A phenylalanine near the N terminus of the target, a VapC family toxin of a type II toxin-antitoxin system from an unclassified Spirochaetota bacterium, lay amid a hydrophobic helical surface bordered by charged residues. A nanobody was modelled against this site. All structures and binding outcomes described here were computed, and none was measured experimentally.

Target sequence: MKALDTNIIIRFLVNDDRKQGEAVKTLFIKAERRGESFFISNTVLLETIYVLDSVYEYDRQEILNALELMSMMKILVFENPVVVHDLIRSGRKSTVELEDLLVGLIAREHGCETTITFDKKAAASKLFEMLR

Starting nanobody, numbered sequentially along the chain: QVQLVESGGRLVQTGGSLRLSCAASGDTLSTYNTGWFRQAPGKEREFVAAILSFLGKSYYADSVAGRFTISRDNAKNTVALQMNSLKPEDTAIYYCAAVLEGVLSRRNLYWGQGTQVTVSS

Co-folded model of the target and the binder:
Amino acid sequence: MKALDTNIIIRFLVNDDRKQGEAVKTLFIKAERRGESFFISNTVLLETIYVLDSVYEYDRQEILNALELMSMMKILVFENPVVVHDLIRSGRKSTVELEDLLVGLIAREHGCETTITFDKKAAASKLFEMLR
Amino acid sequence: QVQLVESGGRLVQTGGSLRLSCAASGDTLSTYNTGWFRQAPGKEREFVAAILSFLGKSYYADSVAGRFTISRDNAKNTVALQMNSLKPEDTAIYYCAAVLEGVLSRRNLYWGQGTQVTVSS
Repeated sequence: MKALDTNIIIRFLVNDDRKQGEAVKTLFIKAERRGESFFISNTVLLETIYVLDSVYEYDRQEILNALELMSMMKILVFENPVVVHDLIRSGRKSTVELEDLLVGLIAREHGCETTITFDKKAAASKLFEMLR
Repeated sequence: QVQLVESGGRLVQTGGSLRLSCAASGDTLSTYNTGWFRQAPGKEREFVAAILSFLGKSYYADSVAGRFTISRDNAKNTVALQMNSLKPEDTAIYYCAAVLEGVLSRRNLYWGQGTQVTVSS
């Protein structure tokens, strides 16, 4: 099983480079035919969210819709699929930044009670608590 | 440039069935990734179903999996959503979408006007 770097995922989702986009489509078609899959780490997931938001300026719902589609693709294997599902569900109900939600959800999945923060906006989620 | 027009939305009772259609003009849908989204009053627009043309695969939100089926008719240049076992929570405006390259490409993302589906108790 091979892993995907962030730029492969971005070319798939945004397809703003025709040659690279076609190469990614070919890669995915081959994997689908052979029943193969690619690994997506939490680090790559976080970077993908950041790039879509900060570089391409997609809105929250657009990013969540893309993540939901990716979570259904059998050729994509996430490091922690429970965290991905929780991110999508929580992200649609909350105004907390998606990156912060991901940070907090990973910590909870590891058994943490909360994530300590100085960020007042993140602490609106019960995943976080303010440091006084 | 593709134009999309949804039709088939109406009032149905719980447990009923309904078929939505999205007619495309100005371009052929066969090369587009196509999908259906819905928006209930006071809620965000949410994903329902999609076809990724290059994979030939259909994908469904968990809330509709097993009840809804997305399909494309290339001869009629349409994409359809067959909705079975309808529930009151399926009440929403349903939007057809098409994107020529990628999933999030704003340059080639097209939406229809929406069609209202209402599911009564």

The nanobody's CDR2 and CDR3 loops met on that phenylalanine, target Phe12. CDR2 extended toward target Phe28 and Met72, and CDR3 toward Leu13 and Glu62. Each mutant was compared with the parent sequence, the best design up to that point. Swaps always refer to nanobody residues.

## Positions 52, 54 and 106

Leu52→Ala, Phe54→Ile and Arg106→Ser together gave a far poorer predicted binder. In the parent sequence, Leu52 and Phe54 shared target Phe12, while Arg106 formed a salt bridge with target Glu62. The mutant could not be placed reliably, perhaps because it gave up both hydrophobic bulk and a charge pair.

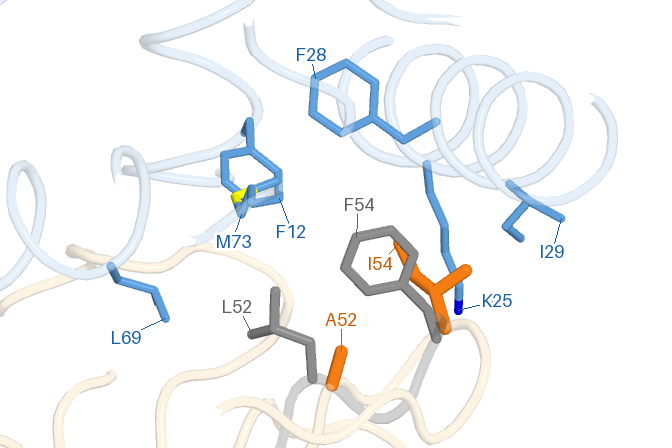
Phe54→Ile and Leu52→Ala near target Phe12, Phe28 and Leu69, with old side chains gray, new ones orange and target residues blue. Only one of the repeated predictions is pictured each time, with dashes for its possible hydrogen bonds; the text goes by what most predictions agree on, which may be fewer bonds.

## Positions 101, 104 and 105

Glu101→Tyr, Leu104→Tyr and Ser105→Phe were predicted to be very harmful in combination. Glu101 had rested against target Asn15, Leu104 had nestled among target Leu13, Leu52 and Tyr58, and Ser105 had only grazed the surface. The new rings may have crowded CDR3, but no dependable complex emerged to show it.

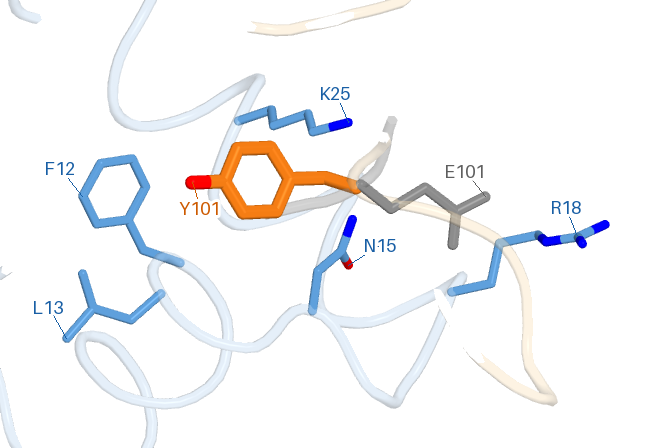
Glu101→Tyr near target Asn15 and Lys25, with the mutant laid onto the earlier pose.

## Positions 54, 104 and 106

With Phe54→Leu, Leu104→Ile and Arg106→Phe, the nanobody became a much poorer predicted binder, of uncertain placement. The first two swaps reshaped hydrophobic contacts, and the third removed the charge facing target Glu62. Their effects could not be separated.

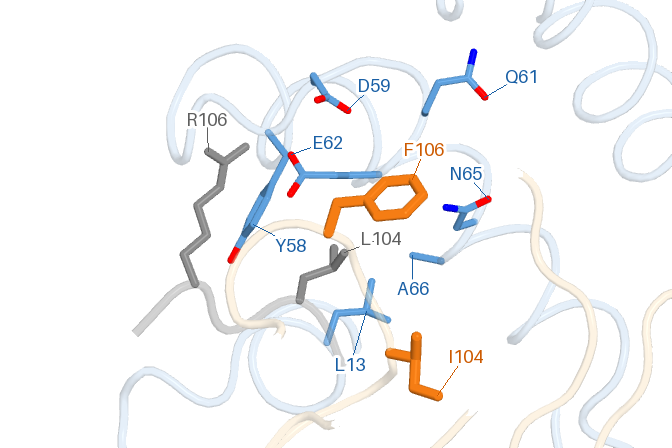
Leu104→Ile and Arg106→Phe near target Leu13, Tyr58 and Glu62, laid onto the earlier pose.

## Position 101

Glu101→Asp was predicted to be helpful, and it entered the parent sequence. The shorter side chain kept its negative charge and still lay against target Asn15, so the contacts did not explain the gain.

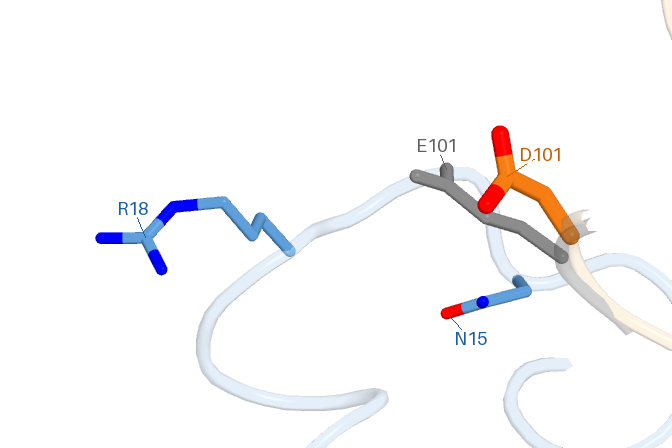
Glu101→Asp beside target Asn15 and Arg18.

## Position 50

Ala50→Val made a better predicted binder and was carried forward. Alanine at this CDR2 position had no consistent contact, whereas valine just reached target Leu69. The extra methyl groups may have filled a little space or steadied the loop.

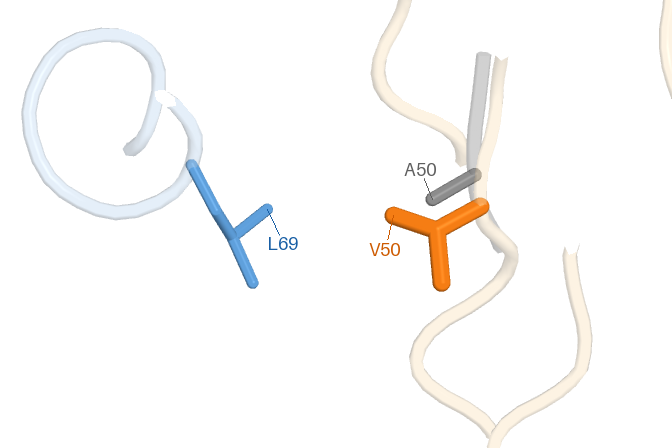
Ala50→Val beside target Leu69.

## Positions 52, 54 and 106 again

The combination of Leu52→Tyr, Phe54→Trp and Arg106→Lys was predicted to be severely harmful. It enlarged both CDR2 side chains bordering target Phe12 and shortened the cation facing target Glu62. Crowding was plausible, though the model was too uncertain to locate it.

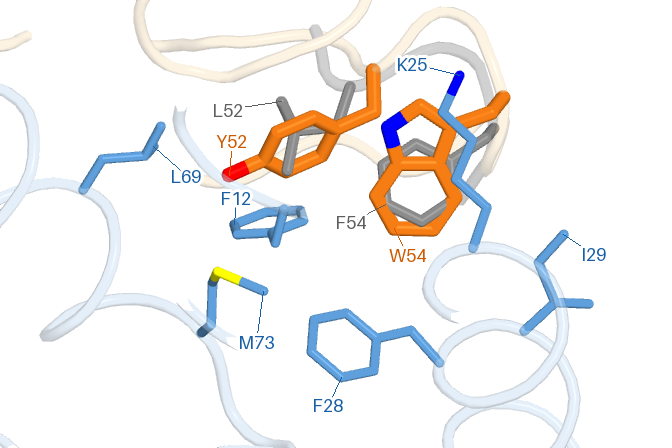
Phe54→Trp and Leu52→Tyr near target Phe12, Phe28 and Met73.

## Positions 59, 101 and 105

Tyr59→Ala, Asp101→Tyr and Ser105→Lys produced a far poorer predicted binder, with no trustworthy binding mode. Tyr59 had covered target Leu69, Met72 and Met73. In this parent's model, Asp101 touched target Asn15 and paired with Lys25, although it also lay near the like-charged Glu22. Losing the ring, losing the acid or adding lysine could each have mattered.

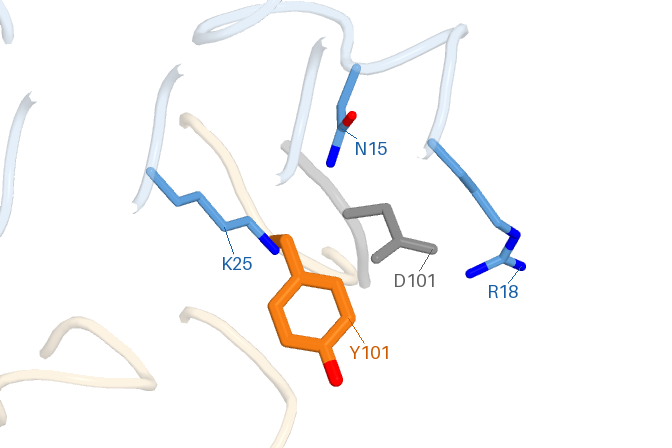
Asp101→Tyr near target Asn15, Arg18 and Lys25, laid onto the earlier pose.

## Position 54

Phe54→Trp alone was predicted to be harmless, but offered no advantage and was not kept. Tryptophan met target Phe12, Lys25, Phe28 and Ile29 just as phenylalanine had, while nanobody Leu52 lost touch with target Met73. The site evidently accepted either ring, so this swap alone was unlikely to explain the earlier result with Tyr52 and Lys106.

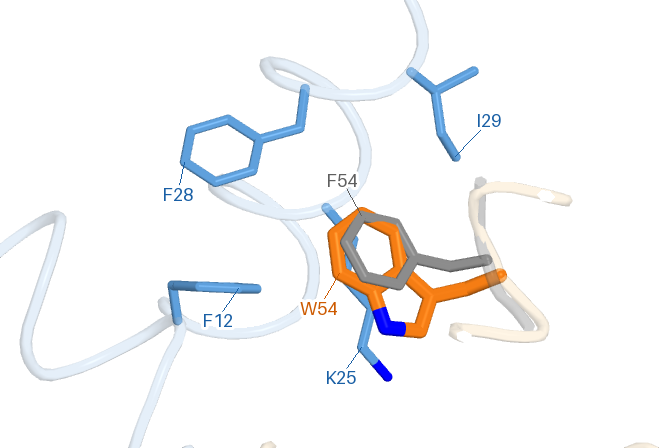
Phe54→Trp among target Phe12, Lys25, Phe28 and Ile29.

## Position 57

Lys57→His yielded a poorer predicted binder. Histidine still touched target Glu32, but a hydrogen bond replaced the salt bridge. Because histidine is mostly uncharged at neutral pH, the result suggested that this glutamate favored a full positive charge.

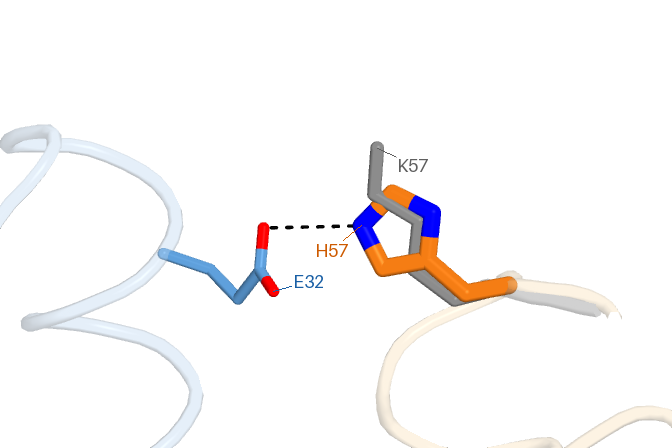
Lys57→His beside target Glu32.

## Positions 102, 103 and 104

Taken together, Gly102→Asp, Val103→Leu and Leu104→Phe were predicted to be very harmful. Asp102 made firmer contact with target Val14 and Asn15, and Leu103 kept its backbone hydrogen bond to target Leu13 but left Leu69. Phe104 lay against target Asn65, Ala66 and Leu69, without leucine's backbone hydrogen bonds to Leu13 and Tyr58. This displacement probably outweighed a new salt bridge from Arg106 to target Asp59, although no single swap could be blamed.

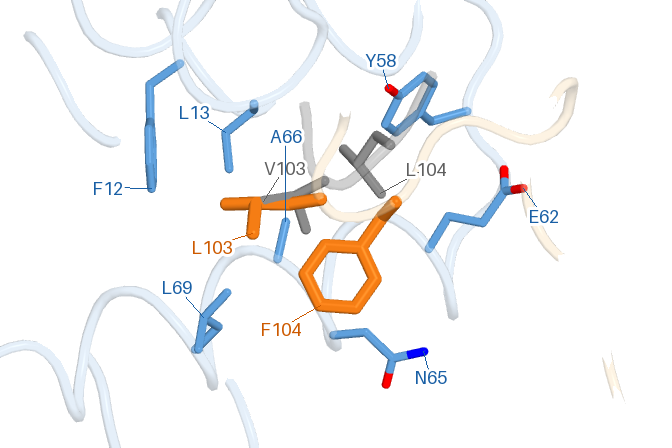
Leu104→Phe and Val103→Leu near target Leu13, Tyr58, Ala66 and Leu69.

## Position 50 again

Val50→Leu was predicted to be harmless, leaving the nanobody about level with the parent sequence, and valine stayed. Leucine sat more fully against target Leu69, but bulk beyond that of valine apparently added nothing.

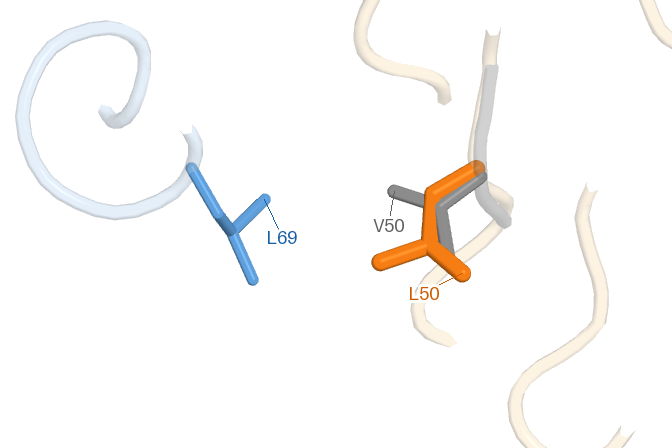
Val50→Leu beside target Leu69.

## Positions 53, 54 and 104

Ser53→Trp, Phe54→Trp and Leu104→Met gave a better predicted binder, which became the parent sequence. Trp53, like serine, made no lasting contact, and Trp54 kept its neighbors. Met104 preserved leucine's backbone hydrogen bonds and its place among target Leu13, Leu52, Tyr58, Glu62 and Ala66, perhaps because an unbranched chain adapts readily.

In the framework, Phe47 gained contact with target Asn65, and Asp62 with target Met72. Meanwhile nanobody Leu52 lost target Met73, and Val103 lost target Phe12. Trp54 had been neutral by itself, but neither of the other swaps was isolated, so the credit belonged to the set.

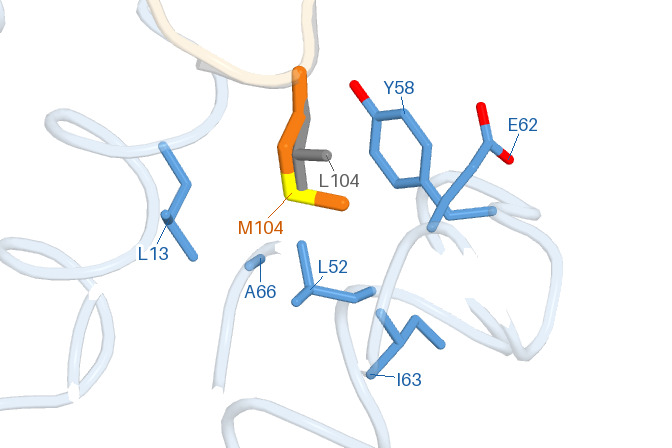
Leu104→Met among target Leu13, Leu52, Tyr58, Glu62 and Ala66.

## Positions 52, 101 and 105

A far poorer predicted binder resulted from Leu52→Met, Asp101→Tyr and Ser105→Ile. These altered the contacts with target Phe12 and Asn15 and enlarged a serine that skimmed target Leu13, Val14 and Tyr58. The complex could not be modelled with confidence. Every mutant carrying Tyr101 had fared badly, but each had also replaced Ser105, leaving the cause open.

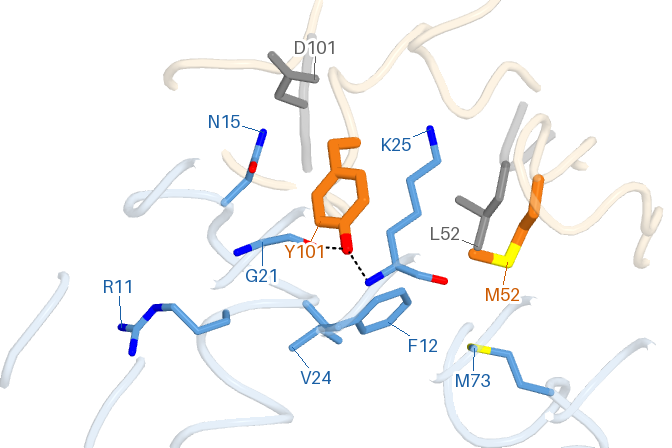
Asp101→Tyr and Leu52→Met near target Phe12, Asn15, Lys25 and Met73.

## Position 106

Arg106→Ile was predicted to be harmful. Arginine had paired with target Glu62, leaned on Tyr58 and donated a hydrogen bond to the Glu57 backbone, whereas isoleucine merely touched Glu62. Val103 regained target Phe12 but no longer rested against Leu13, and Met104 moved from target Leu13 and Leu52 toward Asn65 and Leu69. The arginine thus appeared to hold CDR3 in position.

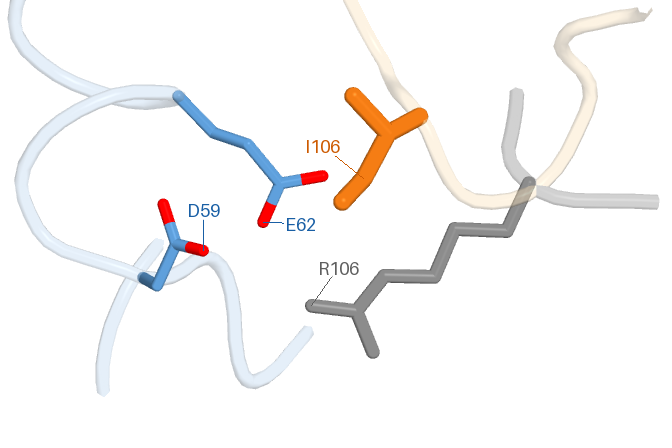
Arg106→Ile near target Asp59 and Glu62, with the old binder laid onto the new pose.

## Position 59

Tyr59→Asn by itself made a much poorer predicted binder, for which no credible placement was found. A short polar amide probably could not replace a broad ring over the nonpolar side chains of target Leu69, Met72 and Met73. This agreed with the earlier mutant carrying Ala59.

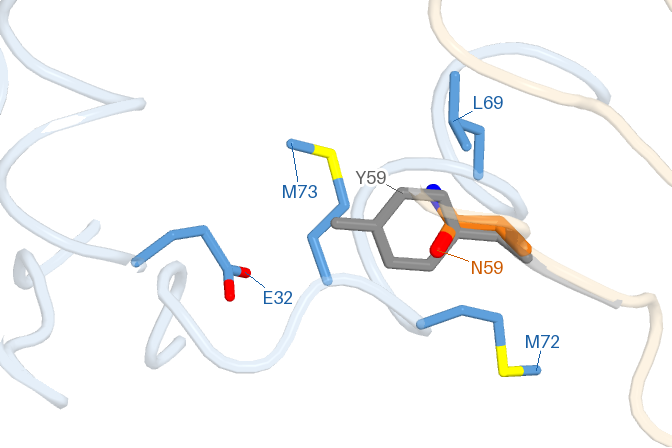
Tyr59→Asn near target Leu69, Met72 and Met73, laid onto the earlier pose.

## Positions 52, 59 and 106

Leu52→His, Tyr59→Gly and Arg106→Lys were jointly predicted to be severely harmful, and the binding mode was unresolved. Removing the Tyr59 ring may have sufficed, given the asparagine result. The costs of a polar histidine beside target Phe12 and a lysine facing target Glu62 remained unknown.

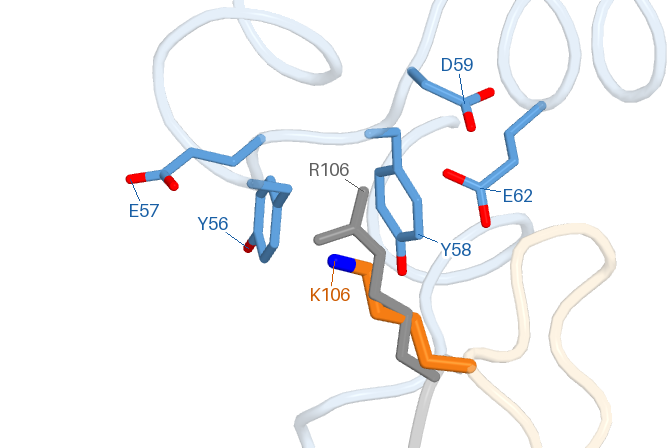
Arg106→Lys near target Glu57, Tyr58, Asp59 and Glu62.

## The resulting design

The best design carried Ala50→Val, Ser53→Trp, Phe54→Trp, Glu101→Asp and Leu104→Met. It was a far better predicted binder than the starting nanobody, with a moderately confident interface.

Final sequence: QVQLVESGGRLVQTGGSLRLSCAASGDTLSTYNTGWFRQAPGKEREFVAVILWWLGKSYYADSVAGRFTISRDNAKNTVALQMNSLKPEDTAIYYCAAVLDGVMSRRNLYWGQGTQVTVSS

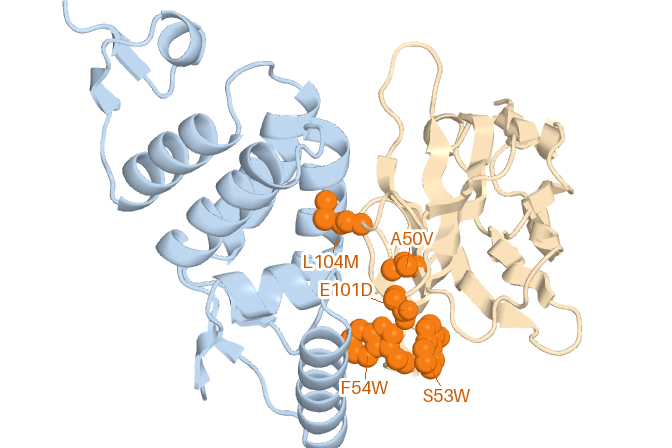
The final complex, with the target pale blue, the nanobody pale orange and side chains differing from the start as orange spheres.

The predictions favored aromatic cover for the target's hydrophobic patches: tyrosine at nanobody position 59 over target Leu69, Met72 and Met73, and phenylalanine or tryptophan at 54 against target Phe12 and Phe28. At the acidic edges they favored positive charges, with Lys57 facing target Glu32 and Arg106 facing target Glu62. In CDR3, the preferred designs had Val103 and leucine or methionine at 104, with their backbones hydrogen-bonded to target Leu13. Aspartate was preferred to glutamate at 101, and valine or leucine to alanine at 50.

The clearest changes to avoid were shrinking Tyr59 and removing either positive charge. Replacing nanobody Leu52 or Ser105, or placing a ring at 101 or 104, was also disfavored, though only in mutants that carried other swaps.